# Fitting a minibinder to a mixed aromatic and charged surface

A protein surface that mixes aromatic rings with charged side chains poses two problems at once. A binder gains by covering the nonpolar rings, but any charged or polar group it buries along the way needs a partner to replace the water it loses. The site considered here, on a DUF6508 domain-containing protein from Acetobacteraceae, is such a surface, and the binder is a helical miniprotein of 78 residues.

Target sequence: MTETIGPFNAQQLNALAQFLPEFEAPNFGPGMMSPMSPNADGSVSFPYAALSDKAGAFVTAAYENGWVVGHFDWPAWSSTAVARRLRSDESAIAEATLEELARLLTVLIRQERFAEGTLLDAFKAGLILRIIRRIDTLAQAGREGLYGHGNNERN

Starting binder: MRSFAFFRFGGGITPEDLDEVIFDLERLKKHANDPDRQVIQALIEQLKAIRDSGNISSIEEALRYVFRIMSRMFRRRR

Co-folded model of the target and the binder:
């Protein structure tokens, strides 16, 4: 079965773009790693990532709006030159297609289950914010070009 | 504050969550070394057995165990 990514309609774009003001706010916190702690029986509870309510809501929105791709070999794609460049080069995100952004979000979200803390790192490094900014830019461009026919748009 | 790693906000475990984790483990197994591959295969078999049994009350504990084991593997591979 082949992965299907997009097309993304305005609702799907805005579902993530709406987080931009919250994530740009100076008091925004994406969450924290729970510390390693001993249990009463002498075993140790390992650290886990605990997202803030706002960061969690973003992940839920990503799942609900098609940004987490279901039949996609994200471990293989994550190791490609394209994926590495998207994570490391701000200009790559600024020029990324919606499909590339969905693949990257899928990697960041799906891998967290198996490598706790890596999604928090992506928030802290500003990667999530850059992705949202790019989505917002594309949402605006789509409204002006593709859907700029309604009275809600200032034609 | 809520642990994200296991479940989506707003609900409990869904059948889609379990299938998604199994799919991801199959992909992660493909790239693992031989000892880790054997462990991942055992985890996949356990999750499939729970899914096939329909025992919803056991799914969350099983997923937490799987994620704990996998995070430990990730740390060792640094």

All structures and outcomes here come from computational assessment of the interface, not from experiment. Each mutant is built from, and compared with, the best design so far, called the incumbent.

## L25F and R68K

The mutant combining L25F in helix 2 with R68K in helix 4 ranks lower than the starting design. Both new side chains keep the old partners: position 25 lies against the target's Phe114, and position 68 against its Phe46. The binder's Met1 loses touch with target residues Gly31, Leu51 and Ser52. This pair alone cannot show which mutation is responsible, and neither is kept.

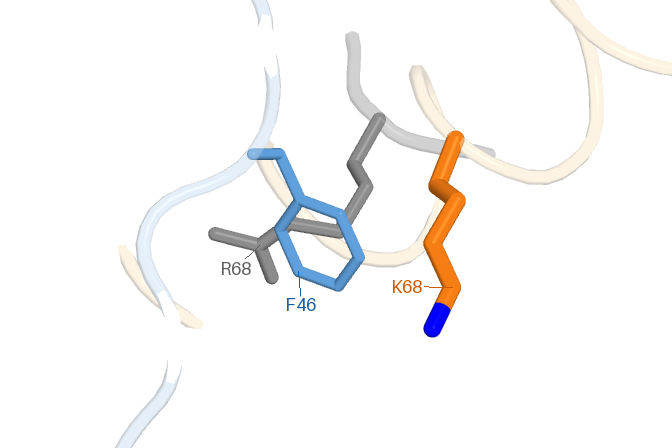
R68K beside the target's Phe46, with the old side chain in gray, the new one in orange and the target in blue. Only one of the repeated predictions is pictured each time, with dashes for its possible hydrogen bonds; a bond that most other predictions lack is treated as absent in the text.

## L25F

On its own, L25F is disfavored by the calculation. The new ring meets the target's Phe114, as leucine does, but contacts shift elsewhere. The binder's Phe4 leaves target Ile109 and Glu112, while its Ala5 reaches Glu112 and its Phe6 forms a backbone hydrogen bond to target Arg113. The larger, flatter side chain may disturb the fit, and Leu25 stays.

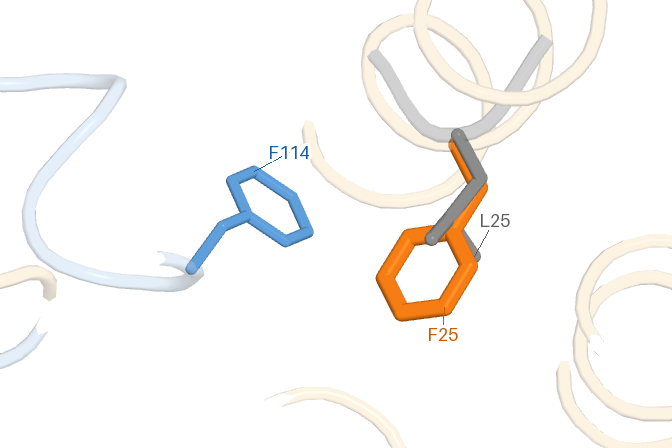
L25F beside the target's Phe114.

## V21Y

Placing V21Y in helix 2 lowers the ranking. Tyrosine preserves valine's contacts with the target's Arg113 and Phe114 and adds a hydrogen bond to the Arg113 backbone, while the binder's Met1 again loses some contacts. A new hydrogen bond need not be a net gain, since both partners must first give up water. The starting design remains the incumbent.

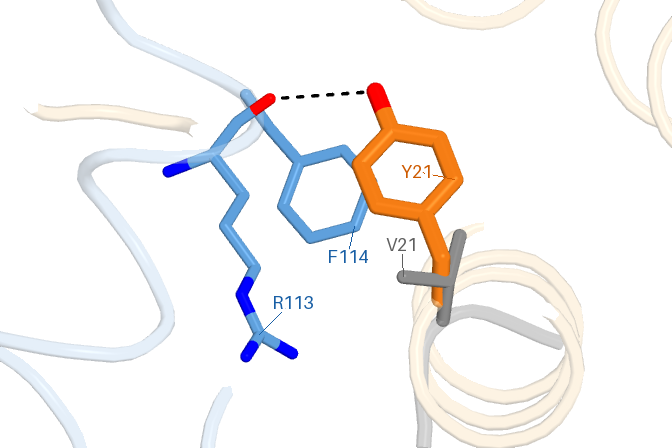
V21Y with the target's Arg113 and Phe114.

## F9N and M70W

Together, F9N in helix 1 and M70W in helix 4 leave the ranking about the same. Position 9 has no lasting contact with the target in either form. Trp70 rests against the target's Phe114, like methionine, and also hydrogen-bonds to its backbone. However, the binder shifts and its Met1 loses contacts, so gains and losses may cancel. The pair is not adopted.

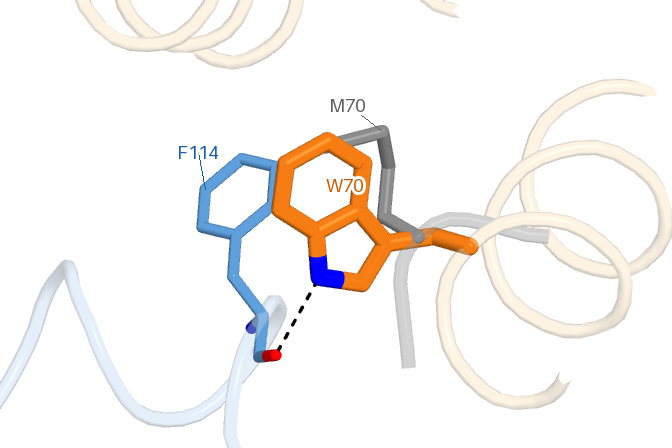
M70W next to the target's Phe114.

## M1S and F67V

The calculation favors M1S, at the binder's N-terminus, combined with F67V in helix 4. Met1 lies across the target's Gly31, Met32, Ala50, Leu51 and Ser52, whereas serine holds none of these contacts. At position 67, a ring against target Arg113 and Phe114 gives way to a valine against Glu116.

The smaller side chain might let helix 4 settle more comfortably, or releasing the terminus might help, but the effects cannot be separated. Both mutations pass into the new incumbent.

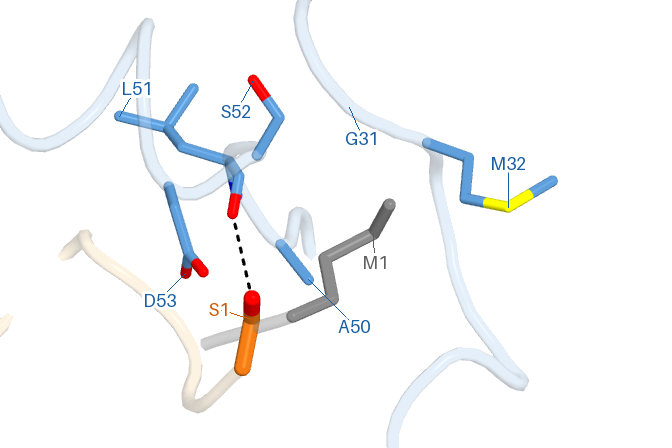
M1S with the target's Gly31, Met32, Ala50, Leu51, Ser52 and Asp53.

## S71T

With S71T in helix 4, the mutant ranks higher. Ser71 already makes a backbone-to-backbone hydrogen bond with the target's Phe114 and hydrogen-bonds to the backbone of its Glu116. Threonine preserves these bonds and also fits snugly against Glu116. The likely benefit is its extra methyl group, which adds contact surface without sacrificing the hydroxyl. Thr71 is carried forward.

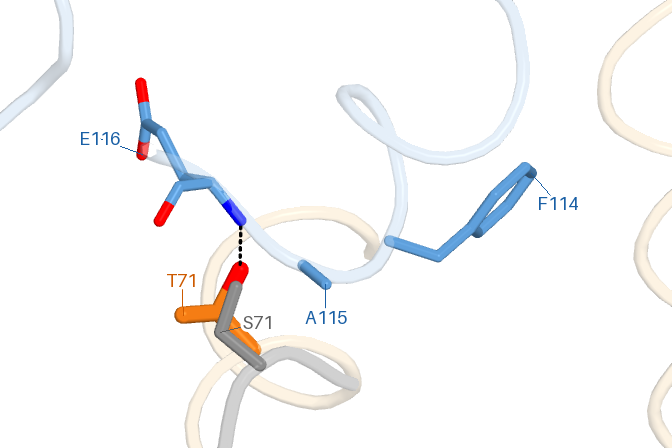
S71T alongside the target's Phe114, Ala115 and Glu116.

## E20Q and R27S

The helix 2 mutations E20Q and R27S produce no clear change in rank. The binder's Glu20 forms salt bridges with target Arg110 and Arg113 and a hydrogen bond with Tyr63. Neutral glutamine gives these up, stays against Arg110 and bonds to the backbone of target Gly70. Ser27 keeps arginine's contact with target Pro75 but loses Asp73. One change could be offsetting the other, and the incumbent stands.

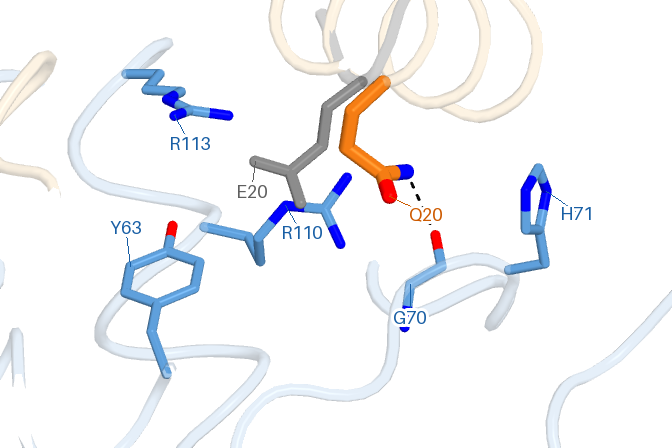
E20Q among the target's Tyr63, Gly70, His71, Arg110 and Arg113.

## R27N

R27N is favored by the calculation. Asparagine touches the same target residues as arginine, Asp73 and Pro75, and elsewhere the binder's Phe6 gains contact with target Arg113. The local contacts do not explain the improvement. Possibly asparagine is long enough to reach both partners, unlike serine, while having less flexibility to lose than arginine. Asn27 joins the incumbent.

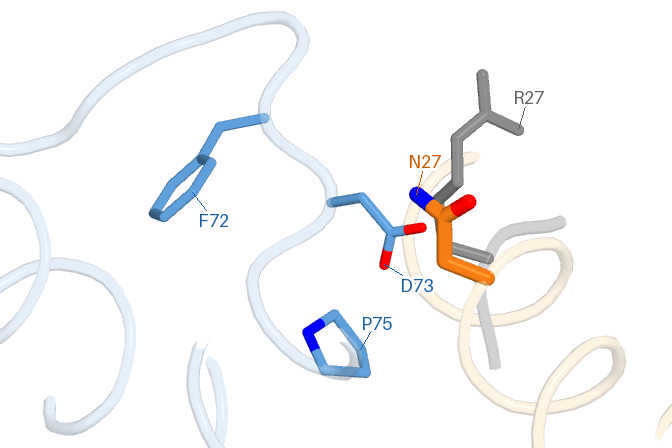
R27N near the target's Phe72, Asp73 and Pro75.

## R2Y

The R2Y mutant, altered in the N-terminal loop, ranks about level with the incumbent. Arg2 only grazes the target's Tyr48, whereas tyrosine settles against its Ala50 and Leu51. Meanwhile, the binder's Val21 and Val67 both lose contact with target Arg113. Contact at the edge seems to be traded for contact near the center, and Arg2 is retained.

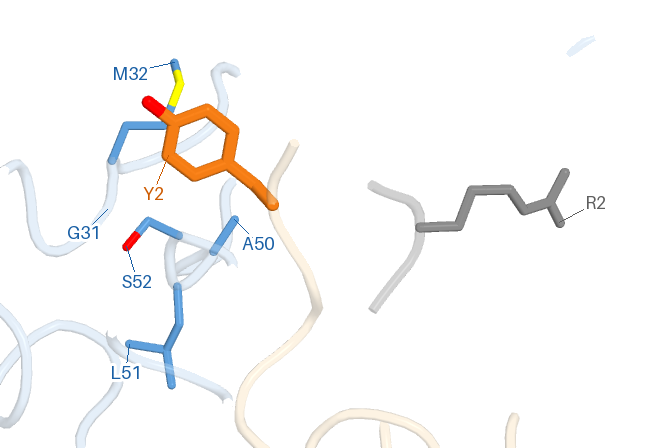
R2Y with the target's Gly31, Met32, Ala50, Leu51 and Ser52, with the old binder superimposed on the new pose.

## S3V and M70W

Combining S3V in the N-terminal loop with M70W drops the design far down the ranking. Val3 finds no stable partner, where serine just brushes target Tyr48. Trp70 spreads beyond the target's Phe114 to Trp74 and Ala115, and other contacts appear elsewhere. Yet the binder's Thr71 loses its backbone bond to Phe114, its Leu28 leaves Trp74, and its Val67 leaves target Arg113.

The bulky indole may pry its neighbors away. Because M70W is tolerated alongside F9N in the starting design, any such penalty would depend on context, and S3V could contribute. Both mutations are discarded.

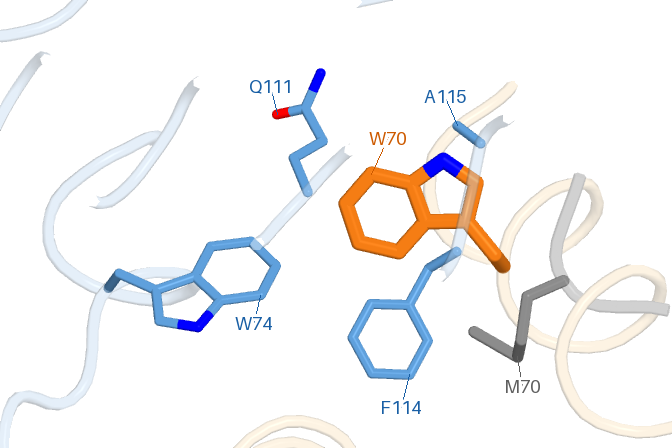
M70W among the target's Trp74, Gln111, Phe114 and Ala115.

## L28I and H31L

The ranking barely responds to L28I and H31L in helix 2. Isoleucine maintains leucine's contacts with the target's Trp74, Pro75 and Phe114, while Leu31 keeps histidine's contact with Pro75 but loses target Ala76. Farther along the helix, the binder's Glu20 loses its hydrogen bond to target Tyr63 and its salt bridge to Arg110, with no evident cost overall. The incumbent is unchanged.

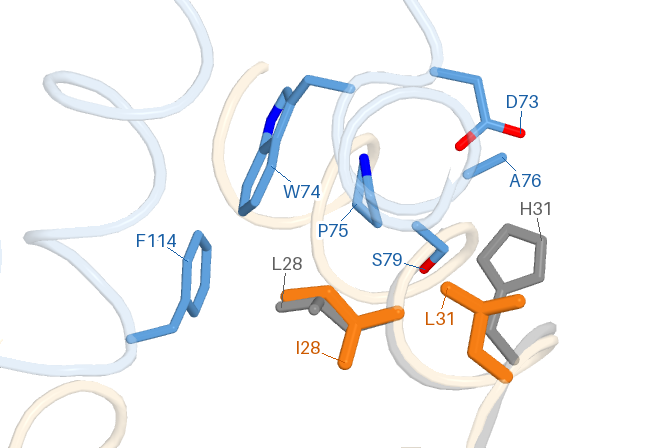
L28I and H31L with the target's Asp73, Trp74, Pro75, Ala76, Ser79 and Phe114.

## F4L

F4L, in the N-terminal loop, is neither favored nor disfavored. In the incumbent, Phe4 no longer has a persistent partner on the target. Leucine reaches the target's Glu112, but touching a charged side chain from a loop apparently adds little, and the mutation is not kept.

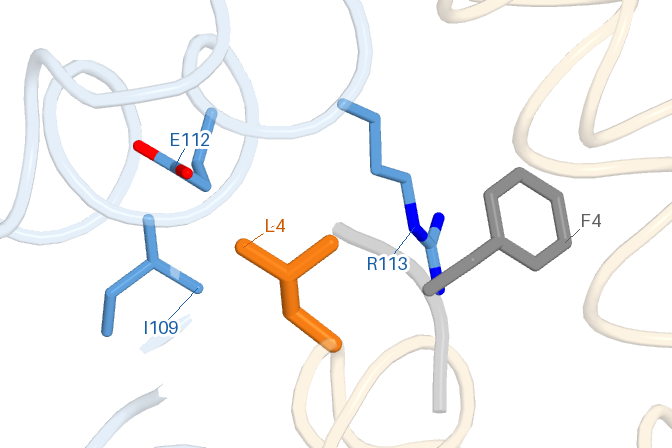
F4L near the target's Ile109, Glu112 and Arg113, with the old binder overlaid on the new pose.

## E20D and H31L

A mutant carrying E20D and H31L ranks much like the incumbent. Aspartate has glutamate's charge but is one methylene shorter. It still touches the target's Arg110, yet loses the salt bridges to Arg110 and Arg113 and the hydrogen bond to target Tyr63. Leu31 again contacts target Pro75 without Ala76. Together with the E20Q mutant, this suggests that the polar network of Glu20 matters less than it appears to. Neither mutation is carried forward.

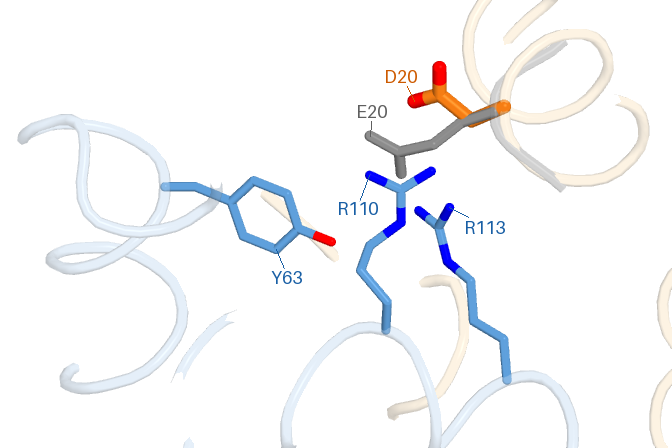
E20D facing the target's Tyr63, Arg110 and Arg113.

## L25V and T71N

L25V in helix 2 and T71N in helix 4 are strongly disfavored as a pair. Val25 still touches the target's Phe114. Asn71 keeps the backbone bond to Phe114 but loses both the hydrogen bond and the close fit with target Glu116. The binder's Val21 also parts from Phe114, and its Phe74 from target Thr118. Both helices appear to loosen around the same segment, although the blame cannot be divided. Leu25 and Thr71 stay.

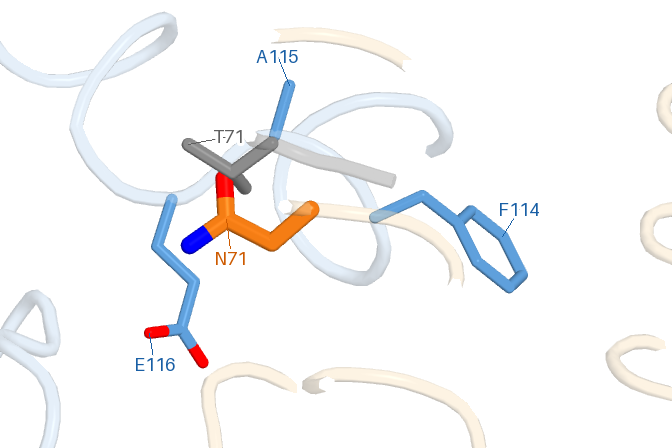
T71N alongside the target's Phe114, Ala115 and Glu116.

## L28I

Taken alone, L28I leaves the rank essentially unchanged. Both isomers contact the target's Trp74, Pro75 and Phe114, so this nonpolar patch seems indifferent to where the side chain branches. The incumbent keeps Leu28.

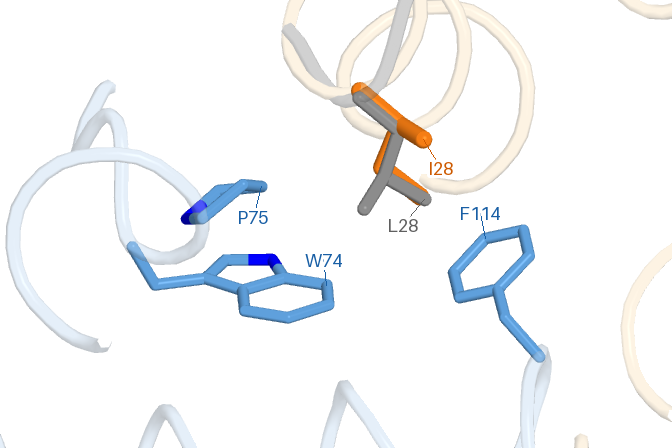
L28I against the target's Trp74, Pro75 and Phe114.

## V21Y in the current incumbent

In this background, V21Y makes no appreciable difference to the ranking. Tyrosine contacts the target's Arg113 and Phe114, now without the backbone hydrogen bond. The binder's Ala5 gains target Glu116, while its Phe6 loses Arg113 and its Glu20 loses the bond to target Tyr63. The same mutation ranks lower in the starting design, so its cost appears to depend on the surrounding sequence. It helps in neither setting, and Val21 remains.

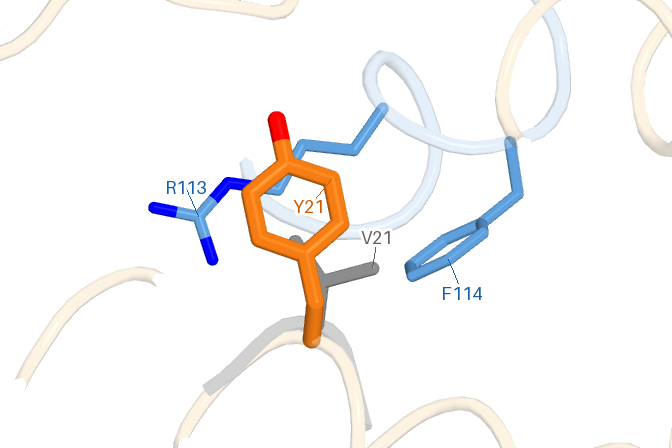
V21Y beside the target's Arg113 and Phe114.

## R2E

The charge reversal R2E ranks on a par with the incumbent. Arginine makes only glancing contact with the target's Tyr48, and glutamate has no consistent partner. The position probably sits too loosely against the target for its charge to matter, and the mutation is not adopted.

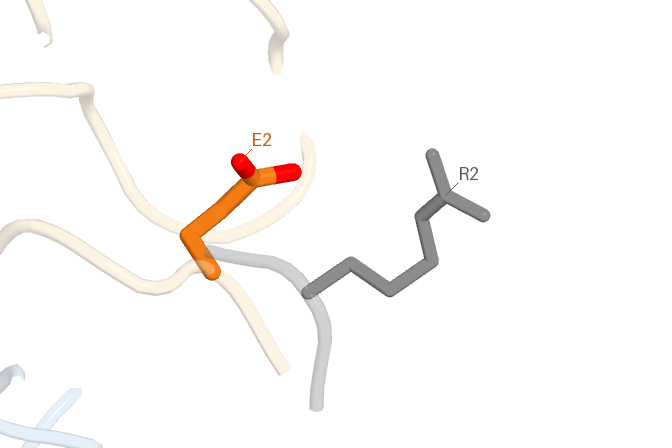
R2E with the old binder superimposed on the new pose and no target residue near enough to draw.

## The design with M1S, R27N, F67V and S71T

The best design overall carries M1S, R27N, F67V and S71T. It ranks far higher than the start, and its interface is predicted with confidence.

Final binder: SRSFAFFRFGGGITPEDLDEVIFDLENLKKHANDPDRQVIQALIEQLKAIRDSGNISSIEEALRYVVRIMTRMFRRRR

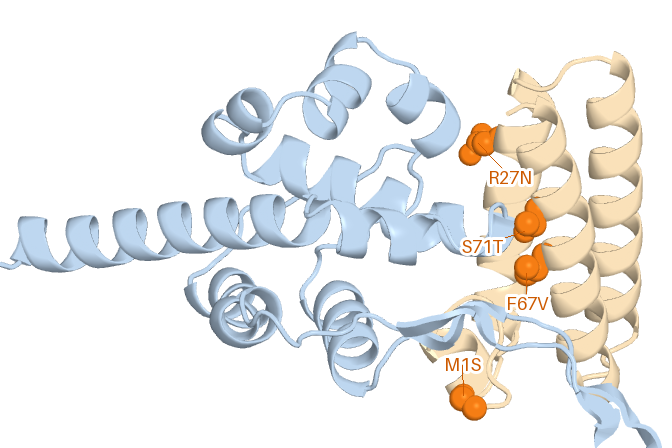
The final complex, with the target in pale blue, the binder in pale orange and the side chains changed from the start as orange spheres.

## What this target wants from a binder

The predictions favor surrounding the target's Phe114 with moderately sized nonpolar side chains from helices 2 and 4: Val21, Leu25, Leu28, Val66 and Met70. Isoleucine serves about as well at position 28. Beside this cluster, they favor threonine over serine at binder position 71, where it both hydrogen-bonds to the target backbone and fits against Glu116. The binder's Val67 and Phe74 extend the cover over target Arg113, Ala115, Glu116 and Thr118.

Around that core, the favored design offers polar partners. Its Asp24 and Glu20 pair with the target's Arg110 and Arg113, Asp24 hydrogen-bonds to target Trp74, and its Lys30 pairs with target Asp73. Of these binder residues only Glu20 is varied, and it appears tolerant. At position 27, compact asparagine is preferred to arginine.

The predictions give no reason to add aromatic bulk at binder positions 21, 25 or 70, where such mutants at best hold level, and changes at positions 2 and 4 bring no gain. Above all, they argue against disturbing position 71 and the packing around it: both of the most strongly disfavored mutants lose a hydrogen bond between that residue and the target backbone.